A methionine on one helix of Immunity protein 74, from Beijerinckiaceae, marks this target's binding site, together with several leucines and many acidic side chains. The binder is a helical minibinder of 75 residues. All structures and outcomes here are model predictions, not experimental results.

Target sequence: MTRKRGDRPEVALTEGAIRVSWKGKVRTILPSAKPPDAEDEADFFVDLDDVVCWDPPDDDAEIEMDELQRILEAIDEAFERMGLVVAYE

Starting binder: SERRMRRQSEEQVRLARELMARVRASGGRGAREFRSVRRALLKAGRRIFREGASPELEREAERLLERLRRYIRAQ

Co-folded model of the target and the binder:
């Protein structure tokens, strides 16, 4: 988990979406509607059921579970840096 | 201690992911169950990253594994 390994997900909040870049692939995550039973407020809701594949042209590839875990960690860190709250459903 | 327990929890989550891949490959009516377990595993992993492993997370991983086994038996 050090910078010397040189390869980790990069996260940006662009045009109202989370954009993740990693290993030459991109995944765009659009905000989902706030769940009716959500207890906490958030600036961005992620529907995990929607985050399955990479964006085209790599959309025939699923994001592996270990990759997705690293992506969620990176999203958490990016939102903390921006002073924003992200929630996962 | 904590490092060993964290590795045990991560290993259980990894095994559940491997079983989920097998369930997903078989397809069929299990798609909703697959999505539910996948979501729970992702949330558990996120908690491990933020808080560290715990006996509670280990029990949760075991319950998820039992759900996958039950689904496989029903096929």
């Amino acid at each position: 988990m050090t910078r010397k390994r040189g390869d980790r997900p990069e996260v940006a909040l662009t045009e109202g979406a989370i954009r993740v870049s990693w290993k030459g692939k991109v995944r765009t995550i659009l905000p989902s509607a706030k769940p009716p039973d959500a207890e906490d407020e958030a600036d961005f809701f992620v529907d995990l059921d929607d985050v399955v594949c990479w964006d085209p042209p790599d959309d025939d590839a699923e994001i592996e579970m270990d990759e997705l875990q690293r992506i969620l960690e990176a999203i958490d860190e990016a939102f903390e840096r921006m002073g924003l709250v992200v929630a996962y459903e | 201690s904590e490092r060993r327990m964290r590795r045990q929890s991560e290993e259980q989550v990894r095994l559940a992911r491997e079983l989920m891949a097998r369930v997903r490959a078989s397809g069929g009516r299990g798609a909703r169950e697959f999505r539910s377990v996948r979501r729970a595993l992702l949330k558990a992993g996120r908690r491990i990253f933020r808080e560290g492993a715990s006996p509670e997370l280990e029990r949760e991983a075991e319950r998820l594994l039992e759900r996958l086994r039950r689904y496989i038996r029903a096929q």

Binder helix 1 meets that methionine, target Met65, while helix 2 supplies most of the starting contacts. Each variant mutates the baseline, meaning the best binder so far, and its mutations carry forward only if it is predicted to bind better.

## Variant 1

Problem: What does Leu42→Met do in helix 2?

Solution: Predicted binding is reduced. Leu42 nestles against target Leu48, Met65, Leu68 and Leu72, and the variant cannot be placed reliably. Flexible methionine may fit this hydrophobic patch less snugly.

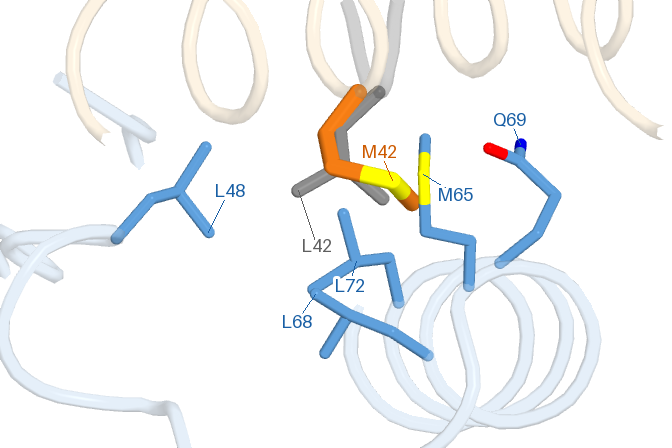
Leu42→Met, old side chain gray and new orange, with target Leu48, Met65, Leu68 and Leu72 in blue. The close-ups each come from a single predicted structure, whose polar contacts are dashed; a bond that most other predictions lack is treated as absent in the text.

## Variant 2

Problem: How does Arg17→Asn in helix 1 fare with Leu42→Asn?

Solution: The pair is predicted to bind worse. Both original residues touch target Met65, and no dependable pose emerges afterward. Polar asparagine probably suits the patch around position 42 poorly, though neither mutation is isolated.

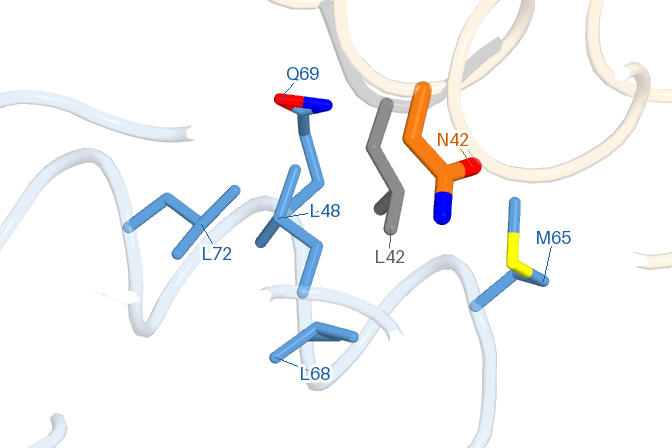
Leu42→Asn, overlaid on the baseline pose, with target Leu48, Met65, Leu68 and Leu72.

## Variant 3

Problem: What follows from Gly45→Leu and Phe49→Tyr in helix 2?

Solution: A predicted loss follows. Gly45 grazes target Gln69 and Phe49 rests on target Glu73, but the new arrangement is uncertain. Leucine may need room that glycine does not.

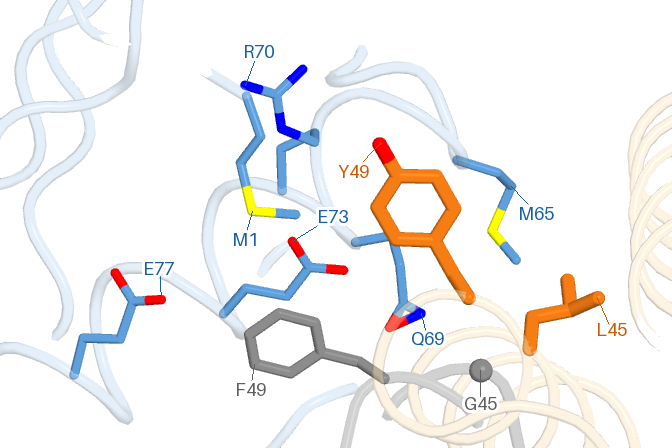
Gly45→Leu and Phe49→Tyr, overlaid on the baseline pose, with target Gln69, Glu73 and Glu77.

## Variant 4

Problem: What happens when Arg17→Asn joins Arg50→Lys in helix 2?

Solution: Predicted binding is improved, and both mutations enter the baseline. Asn17 keeps arginine's packing against target Met65 and adds hydrogen bonds to that residue's backbone and to target Asp66. Lys50 only brushes target Asp76, losing arginine's salt bridge. The short amide's new bonds plausibly outweigh that loss, but the effects are not separated.

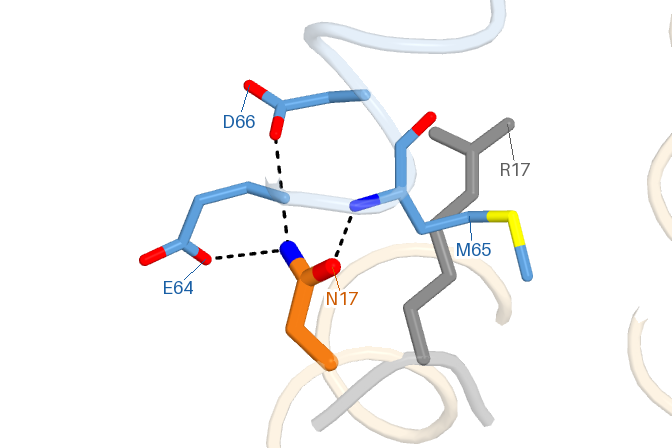
Arg17→Asn with target Glu64, Met65 and Asp66, the old binder overlaid on the new pose.

## Variant 5

Problem: How does Arg38→Phe in helix 2 compare?

Solution: It is predicted to bind far worse. Arg38 hydrogen-bonds to the backbone of target Leu48 and Val51 and lies against target Met65. Phenylalanine cannot donate those bonds, which may explain why no convincing pose remains.

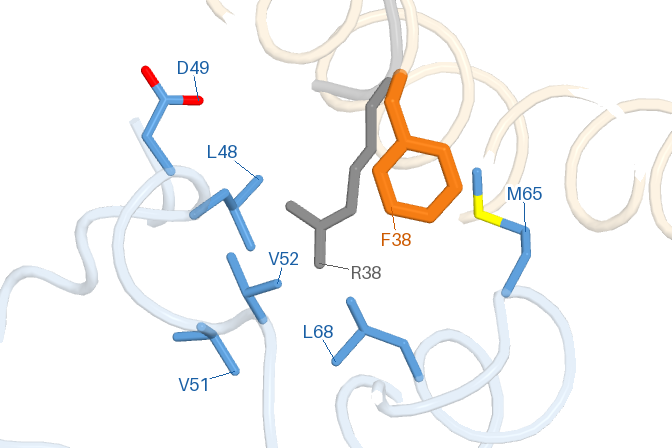
Arg38→Phe, overlaid on the baseline pose, with target Leu48, Val51 and Met65.

## Variant 6

Problem: What about Arg24→Val in helix 1 with Arg39→Leu in helix 2?

Solution: The predicted loss is large. Arg24 forms a salt bridge with target Glu62, and Arg39 with target Asp49. The variant's placement is unreliable, and removing two positive charges facing an acidic surface is a likely cause.

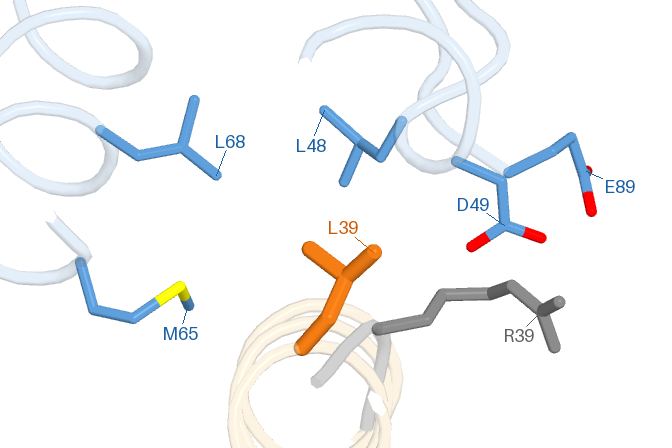
Arg39→Leu with target Leu48, Asp49 and Glu89.

## Variant 7

Problem: What do Lys43→Arg and Phe49→Ser do in helix 2?

Solution: They reduce predicted binding. Position 43 trades packing against target Glu89 for a hydrogen bond to the backbone of target Tyr88, and binder Met20 gains contact with target Glu62. Small Ser49 loses the ring's contact with target Glu73, perhaps the costlier change.

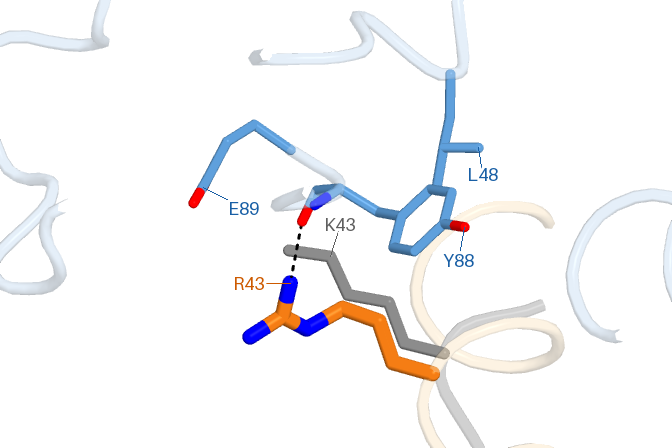
Lys43→Arg with target Leu48, Tyr88 and Glu89.

## Variant 8

Problem: How does Arg38→Trp fare?

Solution: Predicted binding is greatly reduced. No trustworthy pose emerges, and the bulky indole probably cannot reproduce arginine's hydrogen bonds to the target backbone at Leu48 and Val51.

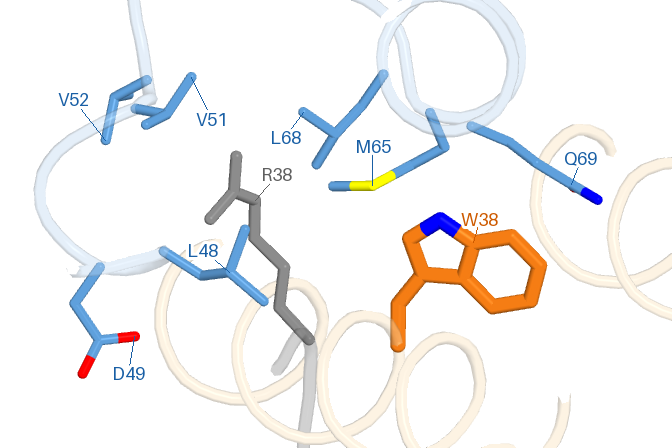
Arg38→Trp with target Leu48, Val51 and Met65.

## Variant 9

Problem: What comes of Arg39→Trp and Leu41→Val in helix 2?

Solution: The variant is predicted to bind worse. Its contacts are uncertain, but tryptophan cannot keep the salt bridge to target Asp49, and valine may fall short of target Met65, which Leu41 touches.

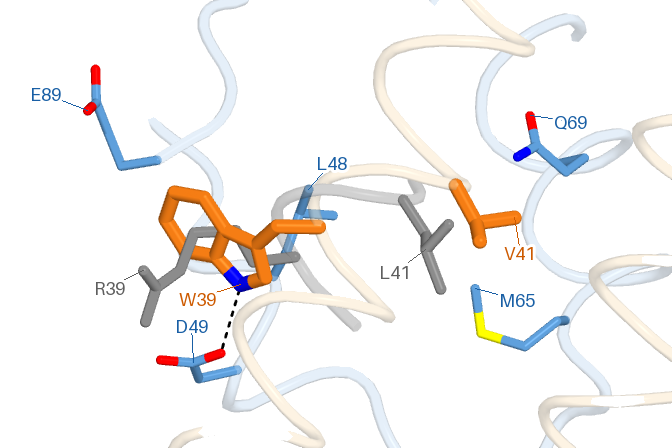
Arg39→Trp and Leu41→Val with target Asp49, Met65 and Glu89.

## Variant 10

Problem: What is the effect of Leu42→Tyr with Gly45→Leu?

Solution: The result is a large predicted loss. Both mutations add bulk, one at the target's hydrophobic patch and one beside target Gln69. Crowding is plausible, though there is no reliable pose to confirm it.

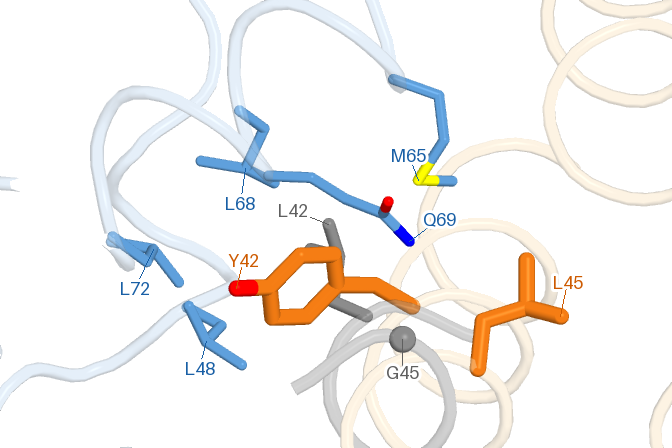
Leu42→Tyr and Gly45→Leu with target Leu48, Met65, Gln69 and Leu72.

## Variant 11

Problem: What does Phe49→Tyr do alone?

Solution: Predicted binding is essentially unchanged, so Phe49 stays. The ring still rests on target Glu73, and a new hydrogen bond to target Glu77 brings no evident benefit. This points toward Gly45→Leu as the trouble in variant 3, although the baseline differs.

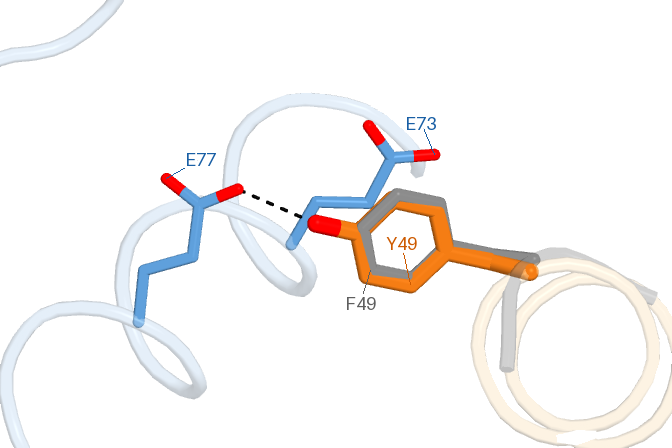
Phe49→Tyr with target Glu73 and Glu77.

## Variant 12

Problem: How do Arg24→His and Arg39→Trp fare together?

Solution: The design is predicted to bind far worse. It cannot be placed with confidence, and largely neutral rings probably cannot replace the salt bridges to target Glu62 and Asp49.

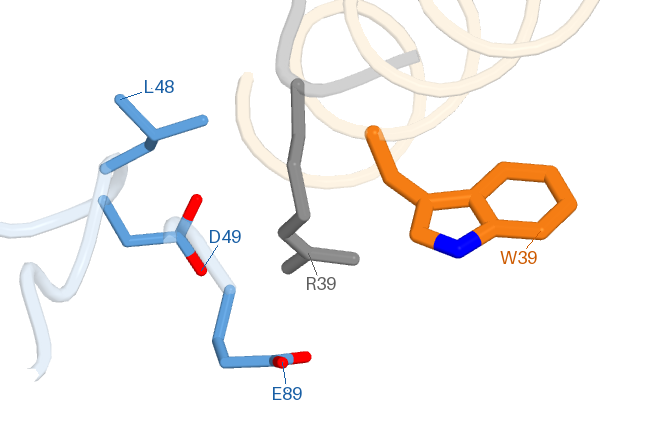
Arg39→Trp, overlaid on the baseline pose, with target Leu48, Asp49 and Glu89.

## Variant 13

Problem: What follows from Ala16→Leu in helix 1 with Lys50→Tyr?

Solution: Predicted binding is reduced. Leu16 newly reaches target Met65, and Tyr50 turns a glancing contact with target Asp76 into a hydrogen bond. However, binder Leu41 loses target Met65 and binder Leu42 loses target Leu72, suggesting that the added bulk disturbs central packing.

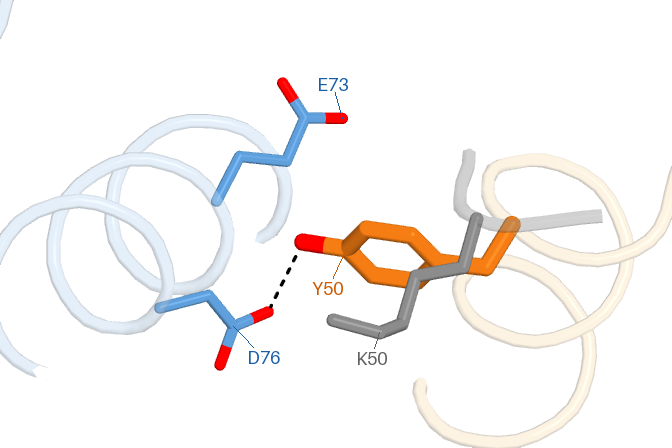
Lys50→Tyr with target Glu73 and Asp76.

## Variant 14

Problem: What about Met20→Val in helix 1 with Arg39→Asn?

Solution: This is a predicted loss. Shorter Val20 loses target Met65. Asn39 touches target Leu48 but swaps the salt bridge with target Asp49 for a hydrogen bond. Either change could outweigh a new contact between binder Val13 and target Gln69.

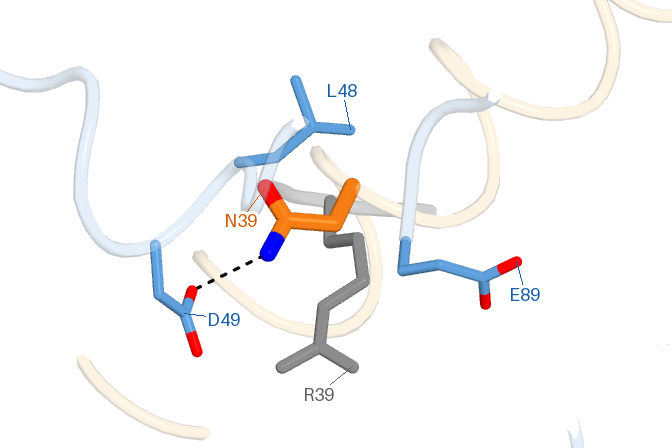
Arg39→Asn with target Leu48, Asp49 and Glu89.

## Variant 15

Problem: What does Arg46→Met do in helix 2?

Solution: It brings a predicted gain and joins the baseline. Methionine gives up a salt bridge to target Asp76 but extends its packing from target Asp76 and Tyr88 to Leu72 and Glu73, so a nonpolar chain seems to suit this spot. Binder Lys50 takes over the bridge, Phe49 gains target Asp76, and the Gly45 backbone hydrogen-bonds to target Gln69. Binder Arg39 loses its bridge to target Asp49.

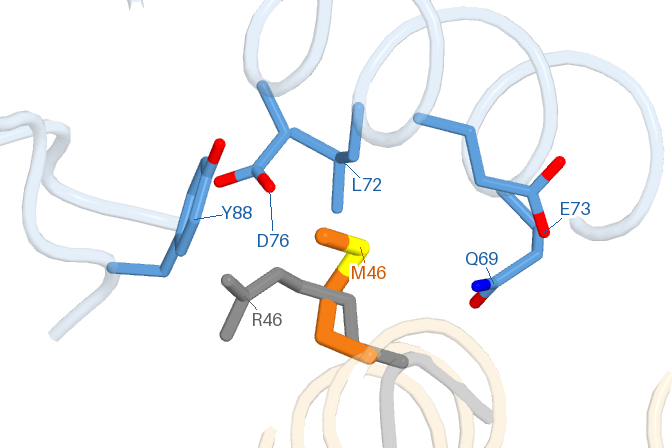
Arg46→Met with target Leu72, Glu73, Asp76 and Tyr88.

## Variant 16

Problem: How does Leu42→Phe with Phe49→Lys compare?

Solution: Predicted binding is sharply reduced. The pose is unresolved, but phenylalanine may overfill the space Leu42 occupies, while lysine removes a ring lying across target Glu73, Asp76 and Glu77.

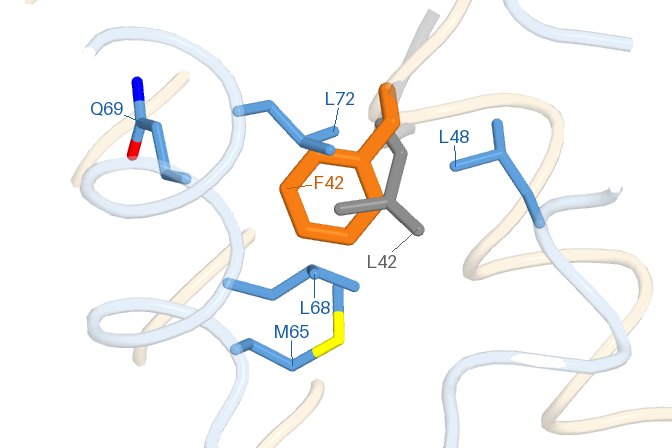
Leu42→Phe with target Leu48, Met65, Leu68 and Leu72.

## Variant 17

Problem: What comes of Val13→Ala in helix 1 and Tyr71→Leu in helix 3?

Solution: The variant is predicted to bind far better and becomes the baseline. Ala13 keeps valine's contact with target Asp66 but not Met65, and binder Arg24 gains a hydrogen bond to the backbone of target Asp60. Position 71 has no consistent target contact before or after. These contacts do not explain so large a gain.

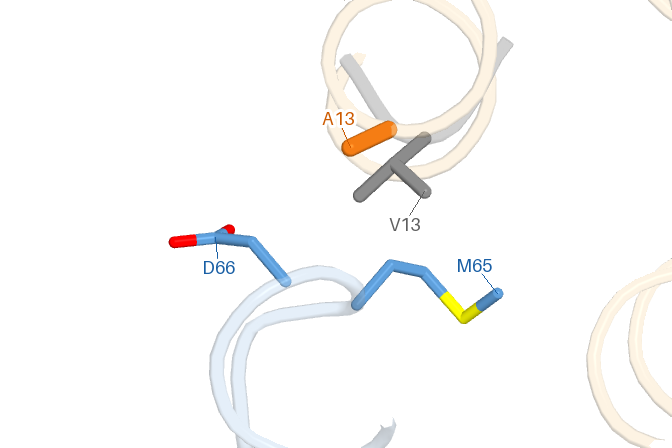
Val13→Ala with target Met65 and Asp66.

## Variant 18

Problem: What do Ala13→Leu and Lys50→Leu do?

Solution: They cause a large predicted loss. Leu13 loses target Asp66, and Leu50 forfeits the salt bridge to target Asp76. Binder Asn17 loses its packing against target Glu64 and its bond to the Met65 backbone, although binder Met20 and Arg35 gain target Met65 and Asp49, respectively. Lost charge or a shifted helix 1 could be responsible.

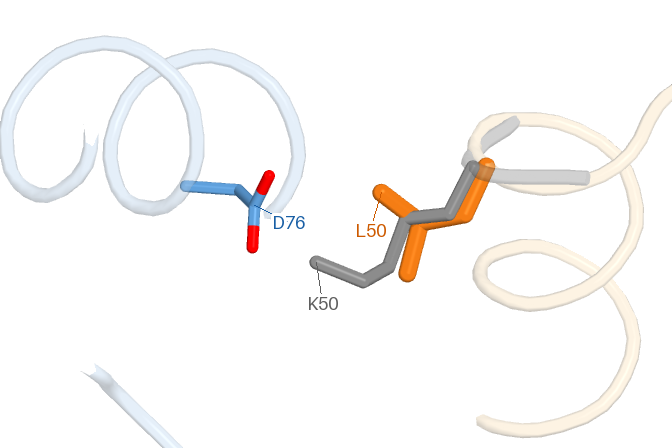
Lys50→Leu with target Asp76.

## Variant 19

Problem: How do Arg35→Glu and Lys43→Ala fare in helix 2?

Solution: The pair is predicted to bind worse. Where arginine skims target Asp49, Glu35 brings a like charge close. Ala43 drops the salt bridge to target Glu89, and binder Arg24 loses its bond to target Asp60. Poorer charge matching is the likely reason.

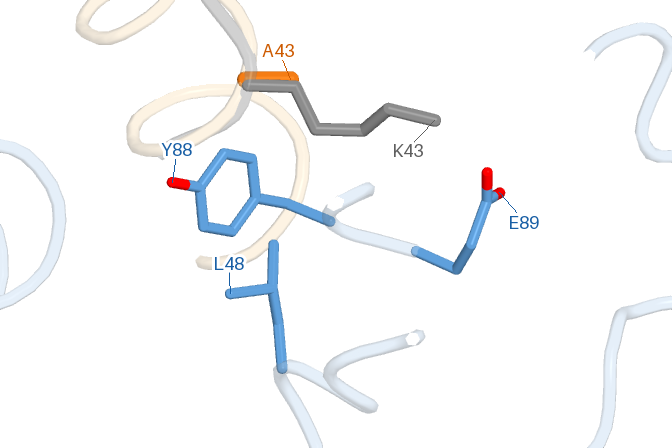
Lys43→Ala with target Leu48, Tyr88 and Glu89.

## What the predictions favor

Variant 17 ranks best overall and is predicted to bind far better than the start. It carries Val13→Ala, Arg17→Asn, Arg46→Met, Arg50→Lys and Tyr71→Leu.

Final binder: SERRMRRQSEEQARLANELMARVRASGGRGAREFRSVRRALLKAGMRIFKEGASPELEREAERLLERLRRLIRAQ

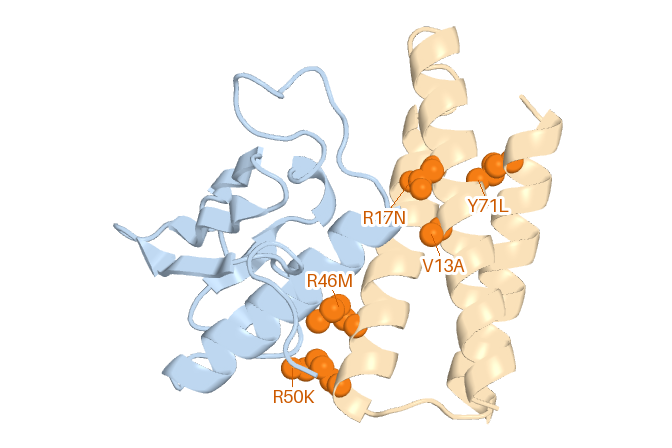
The final complex, target pale blue and binder pale orange, with side chains that differ from the start as orange spheres.

The predictions favor a closely fitted hydrophobic center on helix 2. Binder Leu42 sits among the target's leucines, Leu41 against target Met65, and Met46 against target Leu72 and Tyr88, with an aromatic ring alongside at position 49.

Around that center, they favor hydrogen bonds to the target backbone from Arg38 and Asn17. They also favor positive side chains at binder positions 24, 39, 43 and 50, facing target Glu62, Asp49, Glu89 and Asp76, respectively. Ala13 and Leu71 are favored as a pair.

The clearest changes to avoid are aromatic rings in place of Arg38 and methionine in place of Leu42. Paired mutations also argue, less directly, against polar or aromatic side chains at binder position 42, bulk at Gly45, and removing positive charge or adding negative charge beside this acidic surface.